# Designing a minibinder against an Xre/MbcA/ParS-like antitoxin protein

The target was an antitoxin Xre/MbcA/ParS-like toxin-binding domain-containing protein from Gammaproteobacteria: MISQPEKEESRVSVAGRKARAYRPSVDATREVVRKKLGDIPEEVFSSRKMFIDVSRKGIPGDWVKSVVEATGLREAFLGILNIDSGNLSRVYRRKALPKETSEEVLDAVRLLRQAADVWESYDLAMQWFKSPVPALGDERPLDLIDTFEGRRWISQVLNKIEYGEFS

The starting design was an 80-residue minibinder with two helices joined by an acidic loop: MSDDEEKLERLREQYQWYGKNFEKQVKEIREELRDYLESEDDDDDDDEDSEEALEEIEARANRVMRRNENLLELMLEVLQ

Modelled complex:
């Protein structure tokens, strides 16, 4: 077996033009979360049938680990999973989580993606999640994300920001 | 401080926070536009690609404006 030493290359530049590699923090953060989907098709977040099918099959625990690492929201996911911190590694080793737990995690990720889309920045979305929001009764979205009704309420506020009120 | 005065101060703080996020997004759009305009001196590339880049910048600007207006309406709705 011949080992391959690490190759150092000059930075790639756009041929014939000034570099246009402007990548807002929104795009980079969303891309990391998208790449960590693994076996779970991205359509799970836009198709009711796919969401149901994936939930019934059960999401892999290592996918949950990837989500927690990508989001940095360990405490929020302990609440979503309804577990103590000492049990997190046990969840991560499961090949498939129960249907109910899978739905909770998928719904939370769907909400985080919605927020990232609305704010066009995961960093700004996270700042919003960590701030008391008057439309949420001065609660922080981060403190509501562990319940179904909390996630629905957050999503309604995000929809109002995105689409506005109809008269 | 009364409950109404505390509510107004919290709303002022939220408005300022949202306003700073709006200004940051506008600054990012200005930078994208500046980079676009600096690249227009190169006539070797397809004009169709350049037009699509401008349309994307314009679309983002419109989304940012719409969302900021909706956010302000939402904050004012809380006062009622």
């Amino acid at each position: 077996m011949i080992s391959q030493p690490e190759k150092e290359e000059s930075r790639v530049s756009v041929a014939g033009r000034k570099a246009r590699a402007y990548r807002p923090s929104v795009d980079a953060t969303r891309e990391v979360v998208r790449k960590k989907l693994g076996d779970i098709p991205e359509e799970v977040f836009s198709s009711r049938k796919m969401f149901i099918d994936v939930s019934r099959k059960g999401i892999p625990g290592d996918w949950v680990k990837s989500v927690v690492e990508a989001t940095g929201l360990r405490e929020a996911f302990l609440g979503i999973l309804n577990i103590d911190s000492g049990n997190l590694s046990r969840v991560y080793r499961r090949k498939a989580l129960p249907k109910e737990t899978s739905e909770e995690v998928l719904d939370a990720v769907r909400l985080l993606r919605q927020a990232a889309d609305v704010w066009e920045s995961y960093d700004l979305a996270m700042q919003w999640f960590k701030s008391p929001v008057p439309a949420l009764g001065d609660e922080r979205p981060l403190d509501l994300i562990d319940t179904f009704e909390g996630r629905r309420w957050i999503s309604q506020v995000l929809n109002k920001i995105e689409y506005g009120e109809f008269s | 401080m009364s409950d109404d005065e505390e509510k107004l101060e919290r709303l002022r703080e939220q408005y300022q926070w949202y306003g700073k996020n709006f200004e940051k997004q506008v600054k990012e759009i200005r930078e994208e536009l500046r980079d676009y305009l600096e690249s227009e001196d190169d006539d070797d590339d397809d004009d169709e690609d350049s037009e699509e880049a401008l349309e994307e910048i314009e679309a983002r600007a419109n989304r940012v404006m719409r969302r900021n207006e909706n956010l302000l309406e939402l904050m004012l709705e809380v006062l009622q």

The site on the target combined an N-terminal stretch around Tyr22 to Ser25, a helical patch from Asp117 to Trp128, a loop from Ser131 to Asp138, and a helix end around Ile161. The structures and the direction of every binding change were computational predictions, unconfirmed by experiment. Each candidate was made from, and compared with, the best design so far, called the reference.

## Positions along both binder helices

Versus the reference, W17F was predicted to bind about equally well. It kept an aromatic ring in the binder's first helix while removing some bulk and a hydrogen-bond donor. Neither version could be placed reliably on the target, so there were no contacts to compare, and the starting design remained the reference.

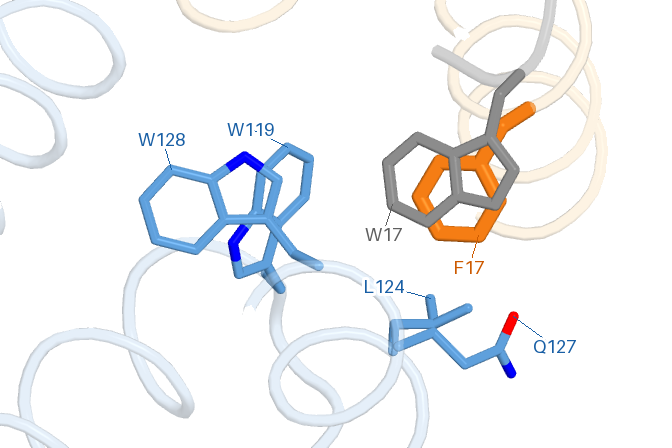
W17F is shown with the old side chain in gray, the new one in orange, and target Trp119, Leu124, Gln127 and Trp128 in blue. The close-ups each come from a single predicted structure, whose polar contacts are dashed; a bond that most other predictions lack is treated as absent in the text.

Against the target, the candidate with R10K, Y18E, R60Y and R67I was predicted to perform worse than the reference. It replaced an aromatic with an acid in the first helix and removed positive charge from the second. With no dependable binding mode before or after, the cause stayed unclear, and the set was dropped.

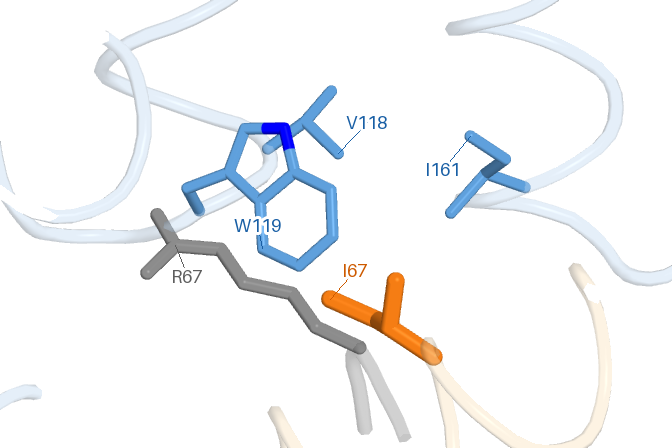
R67I is shown near target Val118, Trp119 and Ile161, with the old binder overlaid on the new pose.

Next came Q14F, K24R, E32N and N70Q, and this binder was expected to bind more weakly than the reference. The first helix gained an aromatic and lost an acid, while an amide in the second grew longer. Its placement was still uncertain, and none of these mutations was kept.

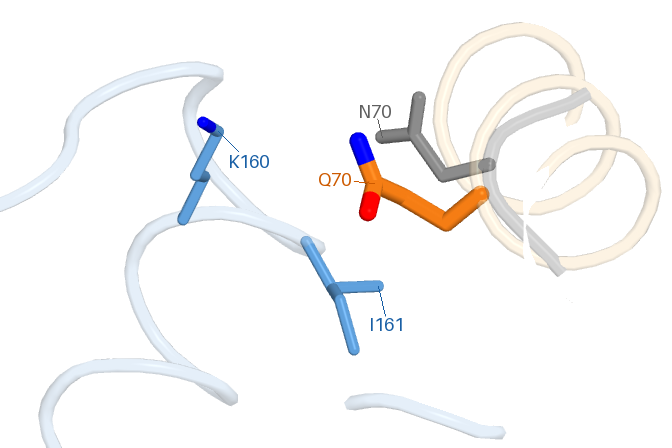
N70Q is shown near target Lys160 and Ile161, with the old binder overlaid on the new pose.

Compared with the reference, the combination of E32Y, V64R, L71G and E77A had worse predicted binding and was discarded. Glycine tends to destabilize helices, so L71G may have weakened the binder's second helix, but there were no trustworthy contacts and it was never tested alone.

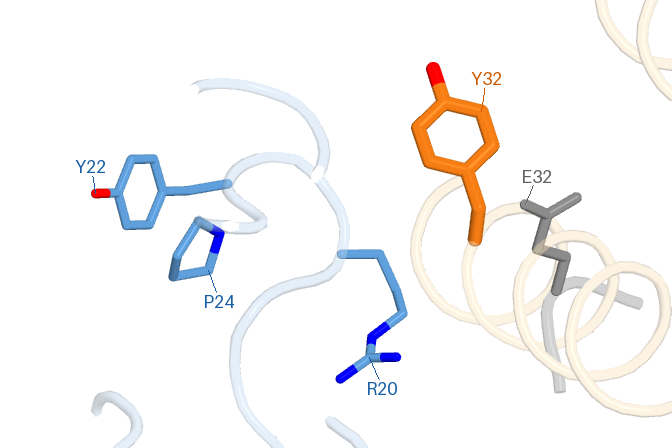
E32Y is shown with target Arg20, Tyr22 and Pro24.

## The target's Asp138 loop and the surface around Glu120

The R10N candidate performed better than the reference in the predictions and took its place. The binder now had a well-defined position, with Asn10 in its first helix resting against target Pro132 and hydrogen bonding to target Asp138. A short, neutral amide plausibly fitted this loop better than a long arginine, even beside an acidic partner.

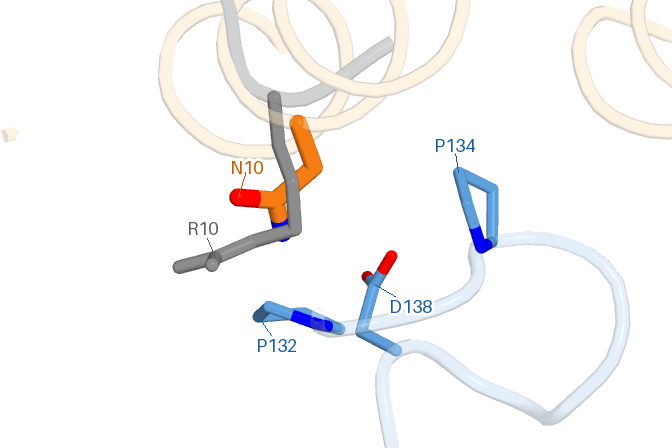
R10N is shown with target Pro132, Pro134 and Asp138, with the old binder overlaid on the new pose.

The candidate carrying N21A, E28L, E32D and R60H was predicted to bind more strongly than the reference, and all four mutations were carried forward. In the first helix, binder Asn21 had leaned on target Leu124, whereas Ala21 met target Trp119. Binder Glu28 and Glu32 had lacked stable partners, but Leu28 now lay against target Ser25, and Asp32 grazed target Arg23 and Ser25. In the second helix, binder His60 replaced the arginine's salt bridge to target Glu120 with a hydrogen bond and close packing.

The binder also moved, bringing its Gln25 against target Glu120 and its Leu74 against target Ile161, while its Trp17 lost a hydrogen bond to target Gln127. Smaller or less polar side chains may have let the helices seat better, although no single mutation could be credited.

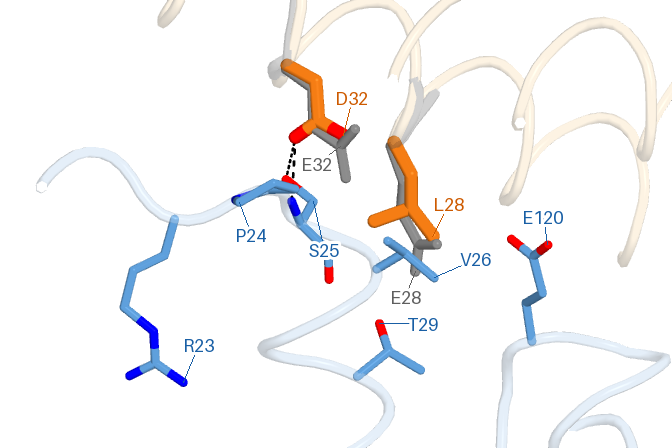
E32D and E28L are shown near target Arg23, Pro24, Ser25 and Glu120, with the old binder overlaid on the new pose.

## The binder's acidic stretch and first helix

Versus the reference, E48D was predicted to bind about as well, and it was not adopted. Neither acid, near the start of the second helix, held a lasting contact with the target. The pose shifted and binder Glu56 reached target Pro24, without evident benefit.

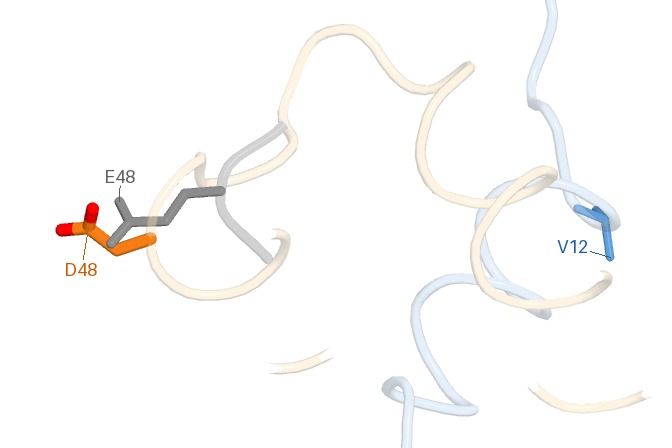
E48D is shown with target Val12.

Against the target, the candidate with Q14I, K20M, D46E and E56D was predicted to perform far worse than the reference and was dropped. Binder Gln14 had hydrogen bonded to the backbone of target Pro132 and nestled against target Val133 and Pro134. Binder Lys20 had only brushed target Leu124, and the two acids had no consistent partners. The mutant could no longer be placed reliably. Isoleucine's side chain cannot make that hydrogen bond, which made Q14I the likeliest suspect, though an unproven one.

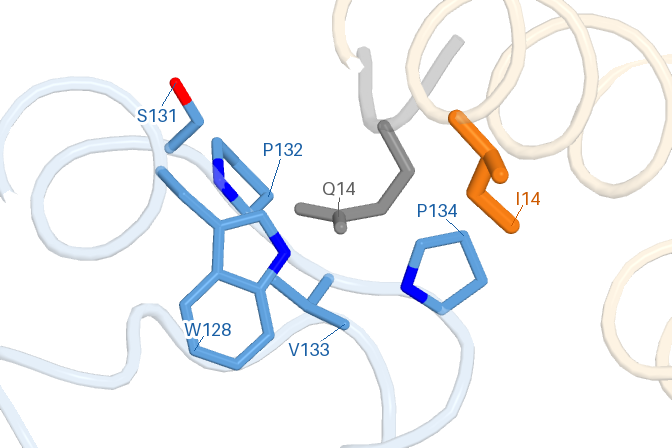
Q14I is shown with target Trp128 and Ser131 to Pro134.

Another candidate combined Q14D, D32I, D35Q and D45M, and was expected to bind far more weakly than the reference. It too lost a defined binding mode and was set aside. Aspartate is shorter than glutamine and normally cannot donate a side-chain hydrogen bond, so it may have failed at the same target loop. However, binder Asp35 had rested on target Tyr22 and binder Asp32 had skimmed target Arg23 and Ser25, so those mutations could also have contributed.

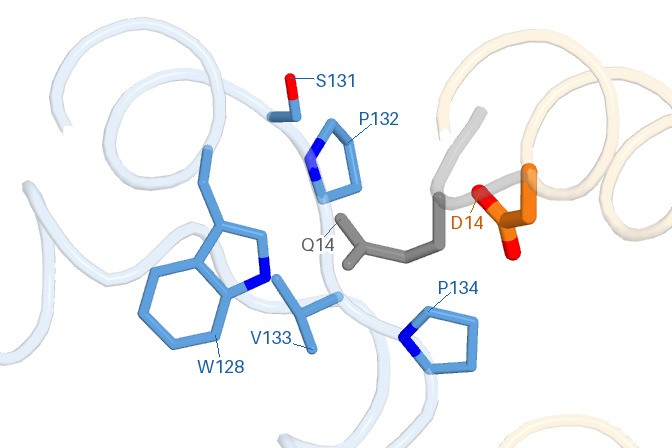
Q14D is shown with target Trp128 and Ser131 to Pro134.

Relative to the reference, K24H gave far better predicted binding, and this candidate became the new reference. Binder Lys24 had simply lain against target Leu124. His24 kept that contact, added packing against target Glu120 and Ser121, and hydrogen bonded to the Glu120 backbone. As the pose adjusted, binder Leu28 gained a backbone hydrogen bond to target Ser25, and binder Asp32 and His60 settled against target Arg23. The gain belonged to this one mutation, probably because a compact polar ring could pack and hydrogen bond where the flexible lysine had only packed.

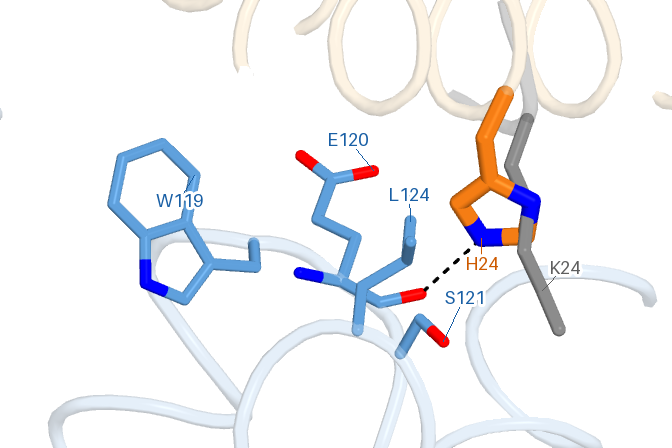
K24H is shown with target Trp119, Glu120, Ser121 and Leu124.

## The second helix and the target's Ile161 region

The N70Q candidate was computed to perform worse than the reference, so asparagine stayed. Binder Asn70 had hydrogen bonded to the backbone of target Ile161. Gln70 still touched target Ile161 and Gly164 but lost that bond, suggesting that the extra methylene carried the amide out of position. The binder also shifted, losing the hydrogen bond from its Gln25 to the target Val118 backbone, along with some packing at target Tyr22 and Ser25.

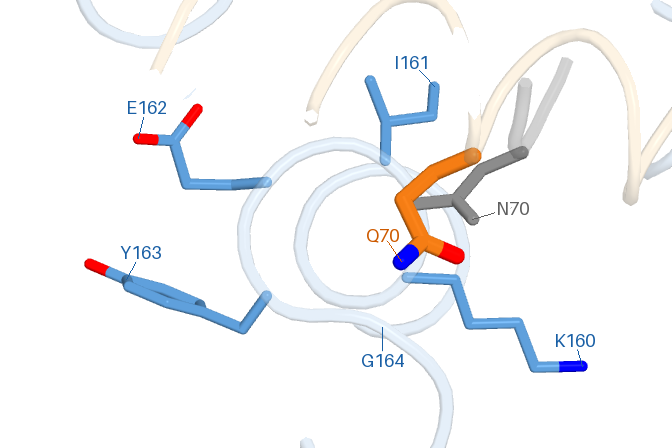
N70Q is shown with target Lys160 to Gly164.

With V64F, the binder was predicted to bind more weakly than the reference, and the mutation was dropped. Binder Val64 had made only glancing contact with target Glu120, and the larger Phe64 found no stable partner. Binder Gln14 gained packing against target Pro132, but binder Gln25 lost hydrogen bonds to the backbones of target Val118 and Trp119, and binder Leu28 lost its bond to target Ser25. The added bulk apparently disturbed the first helix's contacts indirectly.

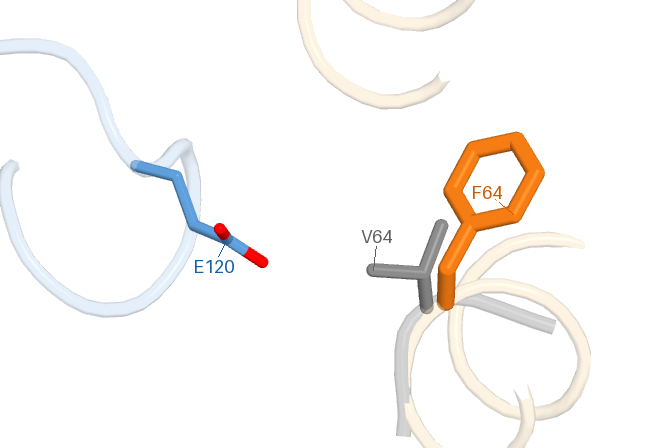
V64F is shown with target Glu120.

Versus the reference, R63L, N70Y and V78I together gave far worse predicted binding and were discarded. Binder Leu63 touched target Tyr163 and removed a positive charge near target Arg23, but gave up the salt bridge to target Glu162. Binder Tyr70 spread across target Ile161, Glu165 and Phe166 without the backbone hydrogen bond, which Gln70 had also lacked. Binder Ile78 kept the valine's contact with target Pro134 but lost target Ala135.

In the shifted pose, new contacts formed at target Leu124 and Glu120, while binder Asn10, Leu11 and Arg67 lost interactions with target Asp138, Pro134 and Glu120, respectively. Added hydrophobic surface seemed a poor substitute for specific polar contacts, although the individual effects could not be separated.

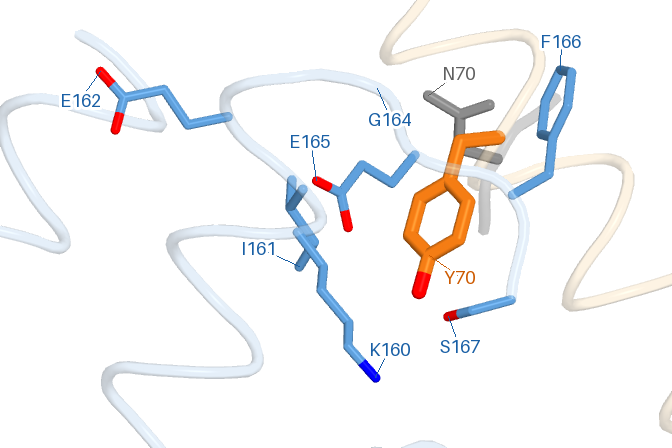
N70Y is shown with target residues including Ile161, Glu165 and Phe166.

Against the target, the candidate with D49I, R67N and V78L was predicted to fare far worse than the reference and was not kept. Binder Arg67 had formed salt bridges with target Glu120 and Glu162, hydrogen bonded to the target Val118 backbone, and lain against target Ile161. Binder Val78 had sat on target Pro134 and Ala135, while binder Asp49 was peripheral. No reliable pose survived. Asparagine may have been too short and polar to fill the arginine's place, but the other mutations could have shared the blame.

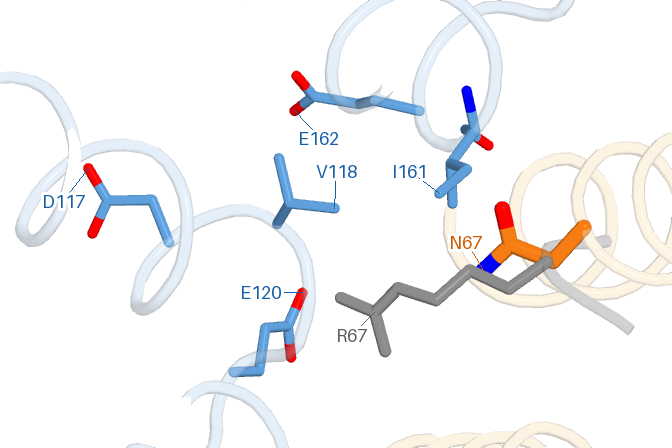
R67N is shown with target Asp117, Val118, Glu120, Ile161 and Glu162.

## Contacts across both helices

The candidate with N10L, Q14R, E31A and A53Y was expected to bind far more weakly than the reference and was dropped. Binder Leu10 touched target Ala135 instead of hydrogen bonding to target Asp138. Binder Gln14 had hydrogen bonded to target Trp128 in this reference and packed against target Val133 and Pro134, whereas Arg14 engaged target Ile161 and its backbone. Binder Ala31 lost a faint contact with target Ser25, and binder position 53 moved from target Tyr22 to Ala21. Binder Leu11 and Gln25 also lost contacts, suggesting that the first helix had slipped out of register.

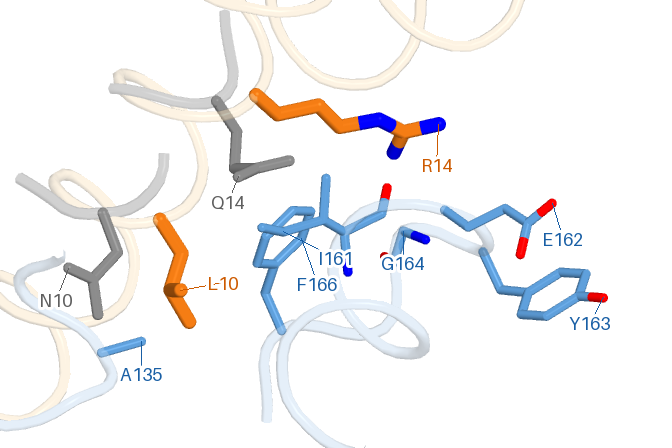
Q14R and N10L are shown near target Ala135, Ile161 and Phe166, with the old binder overlaid on the new pose.

Versus the reference, the combination of W17F, D45M and R67I was predicted to bind better and was carried forward. Binder Phe17 kept the tryptophan's packing against target Trp119, Leu124, Gln127 and Trp128, and binder loop position 45 had no persistent contact either way. Binder Ile67 retained contact with target Ile161 but gave up the arginine's salt bridges and hydrogen bond.

Elsewhere, binder Lys20 gained a hydrogen bond to target Gln127, binder Gln25 exchanged its bond to the target Trp119 backbone for one to target Glu120, and binder Leu28 also met that glutamate. These adjustments may have offset the lost salt bridges. All three mutations had appeared earlier in candidates that brought no gain, so context probably mattered, and none could be credited alone.

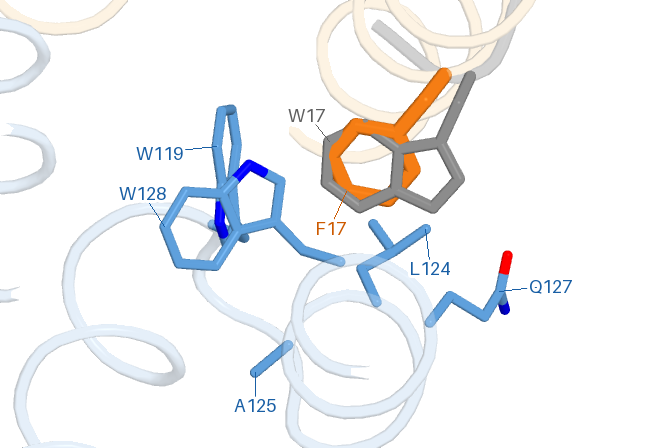
W17F is shown with target Trp119, Leu124, Ala125, Gln127 and Trp128.

## What the predictions favored at this site

That last candidate was the best overall, with a confidently modelled interface and far better predicted binding than the start. It carried R10N, W17F, N21A, K24H, E28L, E32D, D45M, R60H and R67I.

Its sequence was: MSDDEEKLENLREQYQFYGKAFEHQVKLIREDLRDYLESEDDDDMDDEDSEEALEEIEAHANRVMRINENLLELMLEVLQ

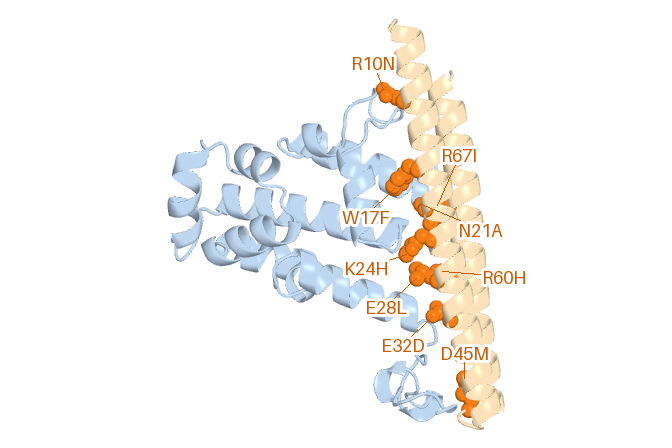
The final complex is shown with the target in pale blue, the binder in pale orange, and side chains that differ from the start as orange spheres.

The predictions favored compact polar side chains at specific hydrogen-bonding sites. Single mutations supported binder Asn10 at target Asp138, binder His24 at the target Glu120 backbone, and binder Asn70 at the target Ile161 backbone.

Around these, the favored design had a largely hydrophobic face. Binder Phe17, Tyr18, Ala21 and Leu71 covered target Trp119, binder Ile67, Leu71 and Leu74 met target Ile161, and binder Leu11, Gln14 and Val78 lay against target Pro134. Binder Gln25, His60 and Arg63 supplied polar partners for the target's acids, while binder Leu28 and Asp32 engaged target Ser25. These assignments rested mostly on modelled contacts and grouped mutations, so they were less certain.

The predictions disfavored a longer amide at binder position 70 and a bulky aromatic at 64. Every combination that replaced binder Gln14 or enlarged binder Val78 also fared worse. Position 67 accommodated arginine or isoleucine, suggesting that it needed a side chain able to pack against target Ile161 more than it needed a charge.